# Substitutions in a nanobody against a Streptomyces polysaccharide lyase domain

The starting design is a 121-residue nanobody (VHH) that sits against loops of a polysaccharide lyase beta-sandwich domain-containing protein from an unclassified Streptomyces.

Target sequence: MCIRDRLAAAPPVELVADSTAVHAVRRGADGLLAANFWRAGSARELRCDGPASVLVRPKGRTVAIALSDPTQLRSTVVVELAGRGLTLASGGPRVSAARTPGGIRITADTSGLNGATLDLTLKRS

Starting nanobody: EVQLVESGGGLVQAGGSLRLSCAASGRTSSIESVGWFRQAPGKERTFVARITWSSGSTYYADSVKGRFTISRDNAKNTVYLQMNSLKPEDTAIYYCAALVRDSSGAEEIYWGQGTQVTVSS

Predicted structure:
Amino acid sequence: MCIRDRLAAAPPVELVADSTAVHAVRRGADGLLAANFWRAGSARELRCDGPASVLVRPKGRTVAIALSDPTQLRSTVVVELAGRGLTLASGGPRVSAARTPGGIRITADTSGLNGATLDLTLKRS
Amino acid sequence: EVQLVESGGGLVQAGGSLRLSCAASGRTSSIESVGWFRQAPGKERTFVARITWSSGSTYYADSVKGRFTISRDNAKNTVYLQMNSLKPEDTAIYYCAALVRDSSGAEEIYWGQGTQVTVSS
């Protein structure tokens, strides 16, 4: 097996957005989407209404999301995830969700967290 | 657009005080919060303090609690950072930042140019 055969394989990390609004990568091994938003923007199935750091980790019938506001200036972060049958499974009192025609809108209260990560889980029904 | 201009930086001995000002202009009615950040040489920009526009609620980094006070004046277009009991580790470029919500509900952050604070021992 030569080095060129291994170089032809899909990269372990793919750059999926690189704009003035968002930098995002997808990890091929498990489908993790990691996005840094400087302003409102989109990366593949993910949309965010402003500055935020967002990780989306699909695993079977669940999707784990970790989000934070590294600016520490936001009260609320809104993300939308495209997909069928998505509902909020867990996230605590700071997280609420509403179904949309194309997926789910998640509203996170980041006030007073000072940049700490909020974790939540969606499930596909 | 919102424009921010910081002022009040300078050289001060340890134990001294400075008051920084952040004057906002432009679409200031859309501001949700204003904060101060600082960047020491060779380090990342870090949070110092913020004030929420509507409620006046304040938040501080642990390293400055009890020494620094964020406030705004009656005009509501200027934010202050009163810095007391200054230490050499407070030496940094201090930046003002404003979080602005547009008519579509999207949020964007605007930055000032920064003001240098140098605390000598």

Numbering is sequential along each chain, not by an antibody scheme. All structures, and all judgments of whether binding rises or falls, are computed rather than measured.

The nanobody's F37, F47, R50, L99 and I109 gather around the target's T71 to R74 loop, while S33 and R50 hydrogen-bond to that loop's backbone. Nearby, the nanobody's Y59 rests on target G112, and E107 and E108 form salt bridges with target R74 and R39, respectively. Each mutant is built on the best design so far, the incumbent, and compared with it.

## S57->T

S57, in CDR2, makes no steady contact with the target. After S57->T, the modelled interface is plausibly less stable, and the starting design remains the incumbent. The mutant cannot be placed confidently on the target, and no contact explains why an extra methyl group should matter here.

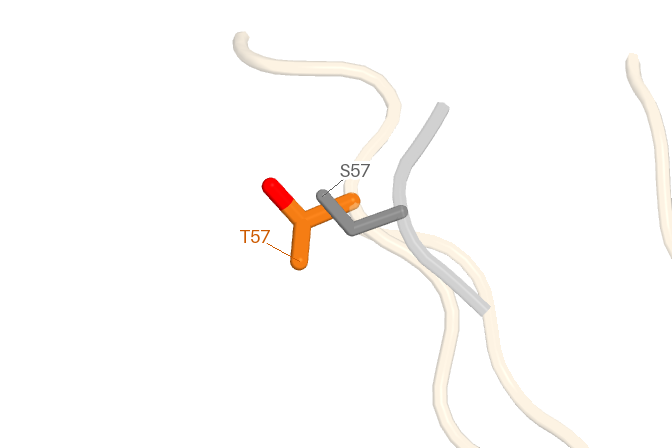
S57->T, with the old side chain in gray and the new in orange; target residues, blue in these close-ups, are too distant to be drawn. Dashes in these pictures mark polar contacts in a single prediction; the text goes by what most predictions agree on, which may be fewer bonds.

## A106->N

A106, in CDR3, only grazes target A40 and D49. After A106->N, the predicted affinity is higher, and this mutant becomes the incumbent. Asparagine packs against target A40, so its extra reach probably fills space that alanine leaves open.

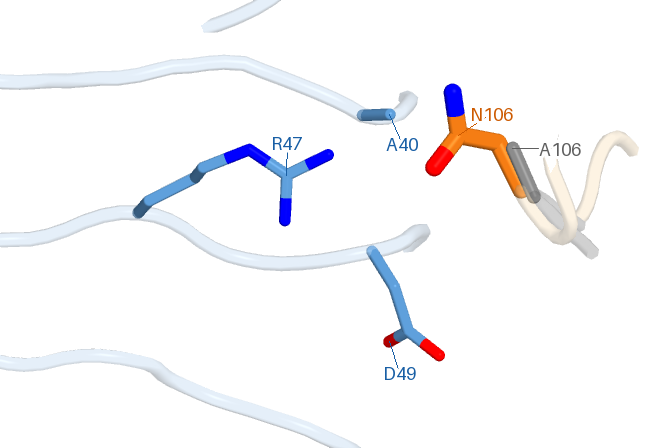
A106->N beside target A40, R47 and D49.

## Y59->Q

In the incumbent, Y59 of CDR2 packs against target N114 and hydrogen-bonds to it. With Y59->Q in place, the binder is predicted to underperform the incumbent badly. Glutamine keeps the hydrogen bond but loses the packing, suggesting that the broad aromatic ring is what counts.

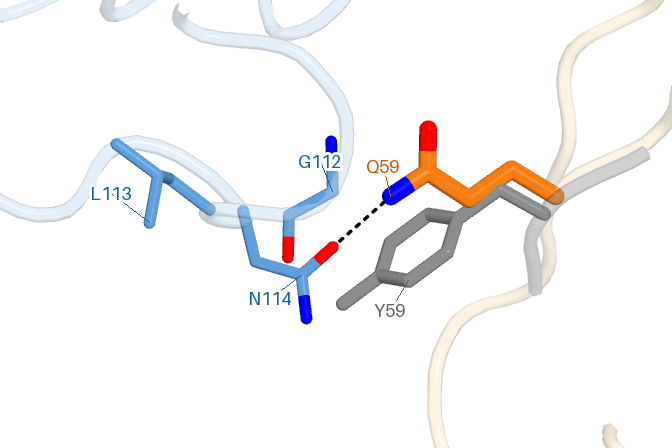
Y59->Q beside target G112, L113 and N114.

## A97->E

A97, at the base of CDR3, brushes target L73. The modelled grip of the A97->E mutant loosens sharply, and the substitution is dropped. No reliable pose emerges. A larger, charged side chain is probably hard to accommodate beside the target's hydrophobic leucine.

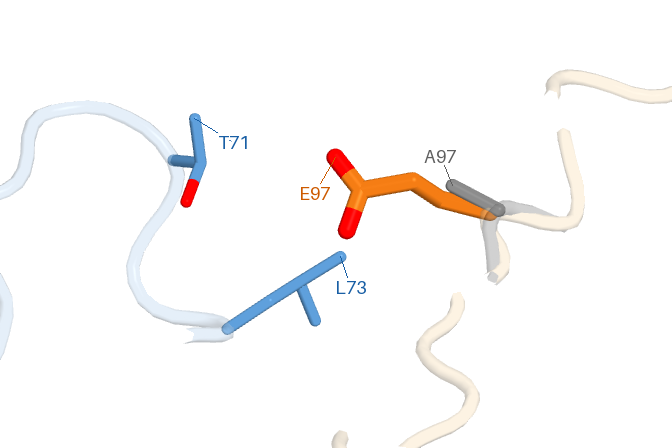
A97->E laid onto the earlier design's pose, near target T71 and L73.

## L99->V

L99, in CDR3, lies against target L73 and R74. The computed effect of L99->V on binding is strongly unfavorable, so leucine stays. Valine still meets target L73 but appears too short to reach R74. Elsewhere, the nanobody's Y59 loses its contacts with target N114.

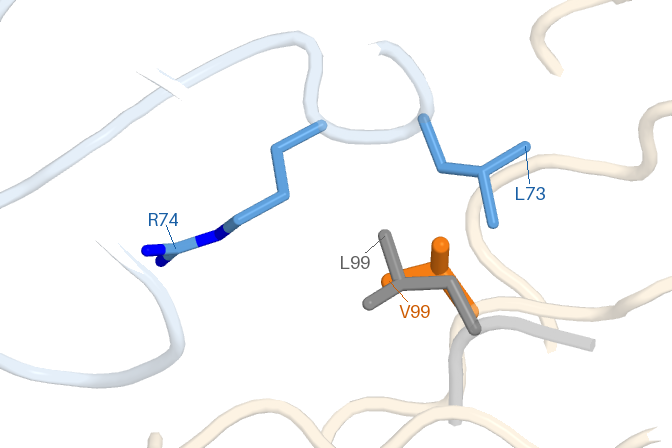
L99->V beside target L73 and R74.

## T52->V

T52, in CDR2, has no consistent target contact. The modelled interface after T52->V is plausibly more stable, making this the new incumbent.

Valine itself only skims target S75, but its neighbors shift. The nanobody's R50 gains hydrogen bonds to target S75 and the L73 backbone, and Y59 moves from target N114 to G112. The benefit of trading a hydroxyl for a methyl may therefore be indirect, coming from how CDR2 settles.

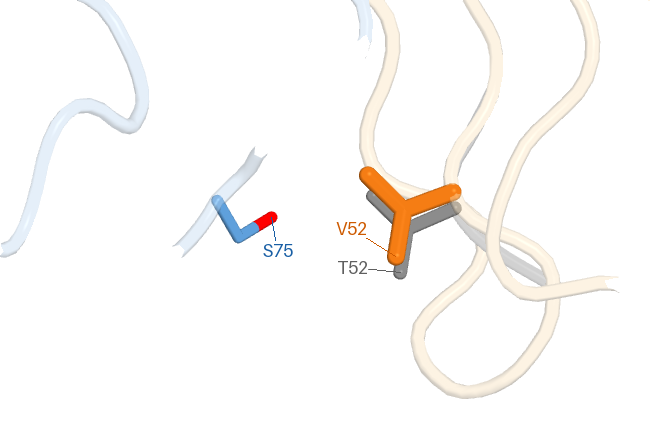
T52->V beside target S75.

## N106->V

N106 rests against target A40. After N106->V, the expected affinity is much lower, and asparagine is retained. Valine also packs on target A40, so the contacts do not explain the drop. Branching close to the backbone may suit this CDR3 position poorly.

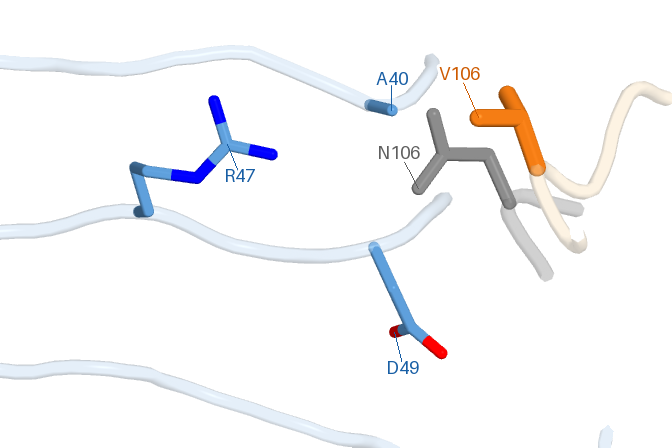
N106->V beside target A40, R47 and D49.

## L99->F

L99 still spans target L73 and R74. With L99->F, the binder is predicted to fall far short of the incumbent, which stands. The complex has no trustworthy pose, perhaps because a rigid ring is too bulky for the space leucine occupies.

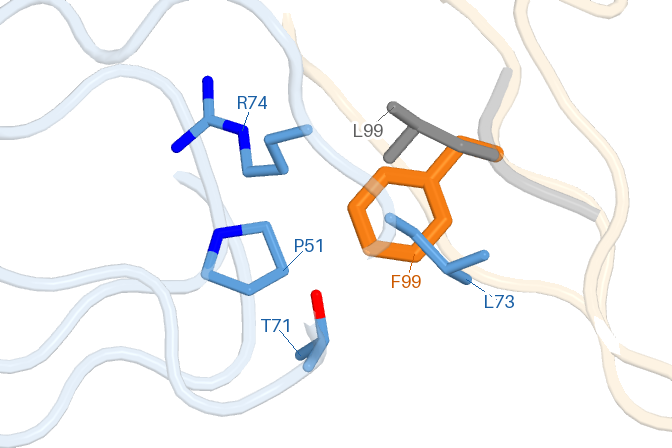
L99->F laid onto the earlier design's pose, near target P51, T71, L73 and R74.

## R50->L

R50, in CDR2, packs along target L73 and R74 and hydrogen-bonds to target S75 and the L73 backbone. The predicted grip of the R50->L mutant weakens greatly, and it is set aside. Its placement is uncertain. Leucine offers hydrophobic surface but no side-chain hydrogen bonds, a likely handicap here.

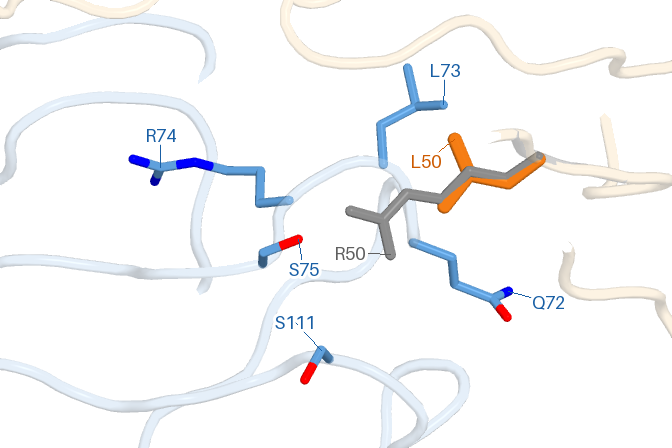
R50->L laid onto the earlier design's pose, near target Q72 to S75 and S111.

## R50->Q

R50, with the same packing and hydrogen bonds along the target loop, is now exchanged for glutamine. The computed effect of R50->Q is strongly unfavorable, so arginine stays. Again there is no dependable pose. Glutamine can donate hydrogen bonds, which suggests that polarity is insufficient without arginine's length or guanidinium group.

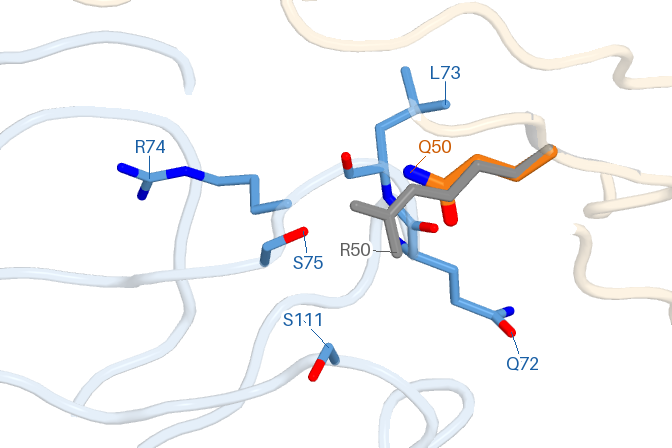
R50->Q laid onto the earlier design's pose, near target Q72 to S75 and S111.

## E107->W

E107, in CDR3, packs against target R74 and forms a salt bridge with it, while its backbone hydrogen-bonds to that of target D49. After E107->W, the modelled interface is plausibly less stable, and the incumbent holds. Tryptophan preserves the backbone bond and packs on target D49 and R74, but this apparently does not repay the lost charge pairing.

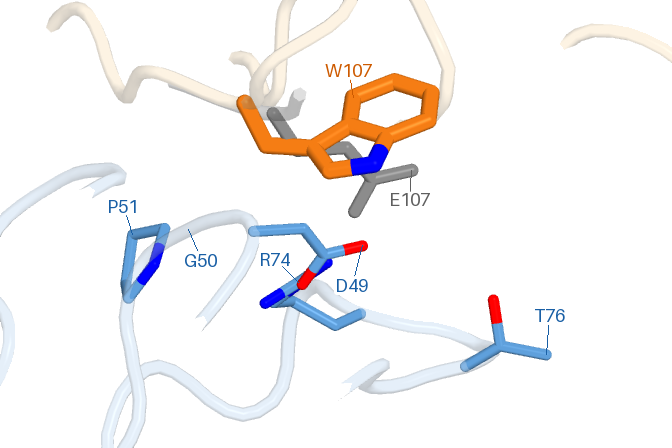
E107->W beside target D49, G50, P51, R74 and T76.

## E32->M

E32, in CDR1, makes no lasting contact with the target. After E32->M, the predicted affinity is higher, and the mutant takes over as incumbent. Methionine makes no lasting contact either, so the interface offers no direct explanation. An effect on the shape or charge of CDR1 is possible.

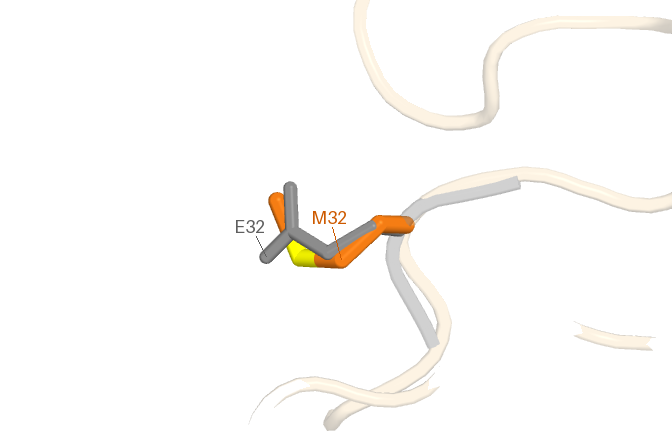
E32->M, with no target residue close enough to be drawn.

## S33->D/I109->V

S33, in CDR1, hydrogen-bonds to the backbone of target L73, and I109, in CDR3, packs against target P51, T71 and L73. With S33->D/I109->V, the binder is expected to underperform the incumbent by a wide margin, and neither substitution is kept.

No convincing pose is found. Aspartate gives up serine's hydroxyl donor and valine shortens a packing side chain, but their effects cannot be separated.

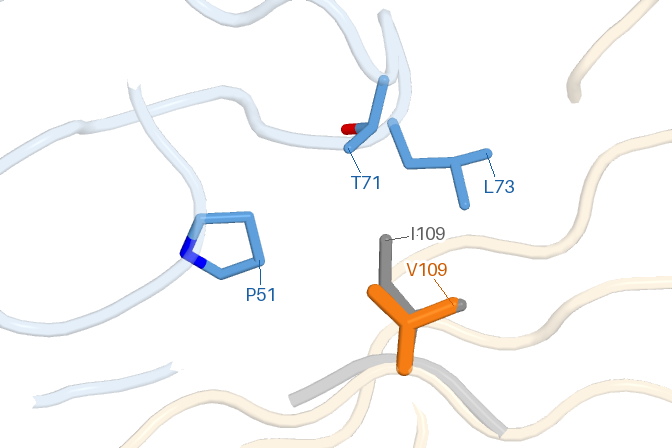
The I109->V substitution laid onto the earlier design's pose, near target P51, T71 and L73.

## L99->I/I109->L

L99 covers target L73 and R74, while I109 meets target P51, T71 and L73. The modelled grip of the L99->I/I109->L mutant tightens, and both substitutions pass into the new incumbent.

I99 keeps leucine's partners, whereas L109 packs only on target T71, so added contacts do not account for the gain. Both swaps preserve size and move a branch point, which may improve the fit, though neither can be credited alone.

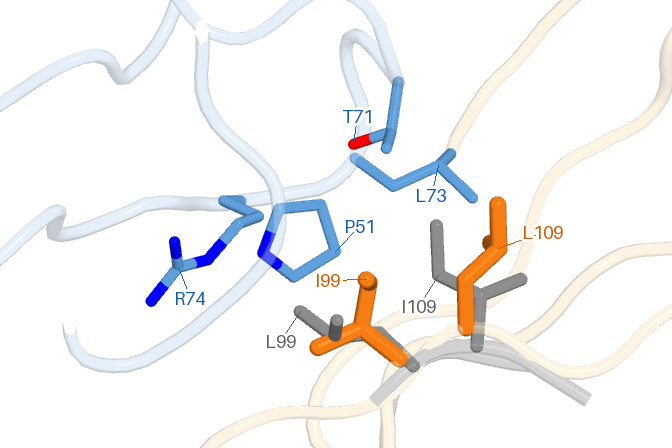
L99->I/I109->L beside target P51, T71, L73 and R74.

## E107->V

E107 still pairs with target R74 and bonds to the backbone of target D49. The computed effect of E107->V is strongly unfavorable, and glutamate stays.

Valine keeps the backbone bond and packs on target P51 and R74, but cannot form the salt bridge. The nanobody's R50 also stops packing on target R74, though it gains a hydrogen bond to the target's Q72 backbone. As with tryptophan, losing the negative charge is the likely cost.

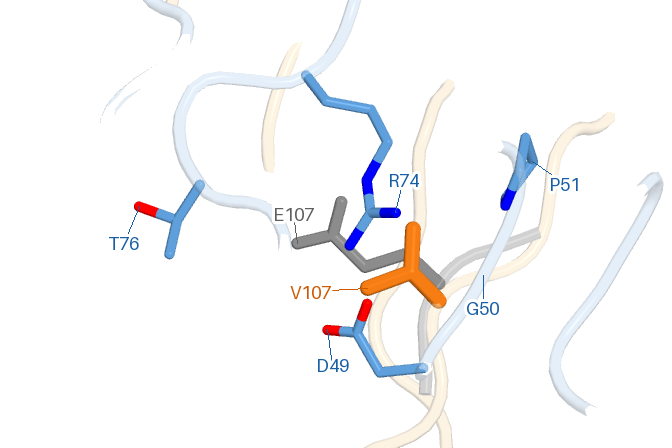
E107->V beside target D49, G50, P51, R74 and T76.

## I99->V/E107->V

Both I99 and E107 contact target R74, and they also meet target L73 and D49, respectively. After I99->V/E107->V, the modelled interface is plausibly far less stable, leaving the incumbent unchanged.

V99 reaches only target L73. V107 packs on target D49, P51 and R74 without a salt bridge, and the nanobody's R50 shifts as in the previous mutant. The nanobody's R101 gains a salt bridge to target D49 but comes close to the like-charged target R74. Since E107->V alone carries a large predicted penalty, the share of I99->V is unclear.

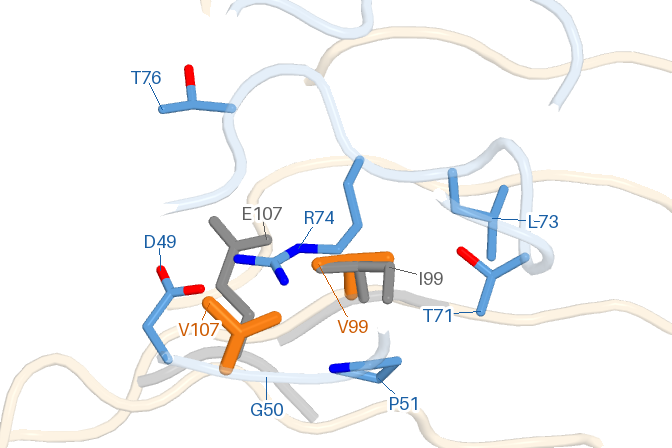
I99->V/E107->V beside target D49 to P51, T71, L73, R74 and T76.

## I99->Y

I99 packs against target L73 and R74. After I99->Y, the predicted affinity is much lower, and isoleucine remains. As with phenylalanine, no pose can be assigned with confidence, consistent with too little room for an aromatic ring.

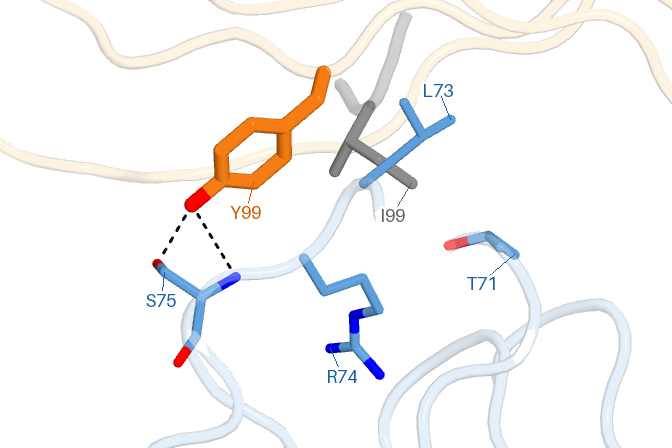
I99->Y laid onto the earlier design's pose, near target T71, L73, R74 and S75.

## The resulting design

The best design overall carries E32->M/T52->V/L99->I/A106->N/I109->L. It is predicted to bind far better than the starting nanobody, and its interface is modelled with confidence.

Final nanobody: EVQLVESGGGLVQAGGSLRLSCAASGRTSSIMSVGWFRQAPGKERTFVARIVWSSGSTYYADSVKGRFTISRDNAKNTVYLQMNSLKPEDTAIYYCAAIVRDSSGNEELYWGQGTQVTVSS

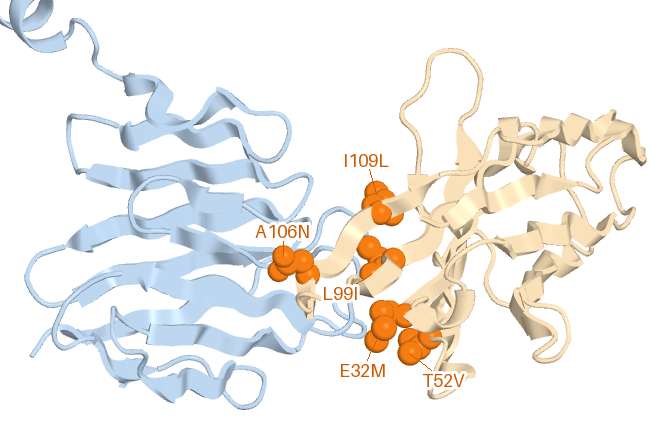
The whole final complex, with the target in pale blue, the binder in pale orange and side chains that differ from the start as orange spheres.

## What this target wants from a binder

The predictions favor a binder that closely surrounds the target's T71 to S75 loop, especially L73 and R74. On the nanobody, that means arginine at 50 for hydrogen bonds and packing, glutamate at 107 to pair with target R74, and isoleucine or leucine at 99 to span target L73 and R74. Tyrosine at 59 and asparagine at 106 are favored at the flanks, against target G112 and A40.

The nanobody's S33, F37, F47 and L109 complete the modelled interface, although their individual contributions are untested. V52 and M32 are favored despite little or no direct contact.

The predictions argue against valine or aromatic rings at 99, hydrophobic replacements for the charges at 50 and 107, glutamine at 50 or 59, glutamate at 97, valine at 106, threonine at 57, and the S33->D/I109->V pair.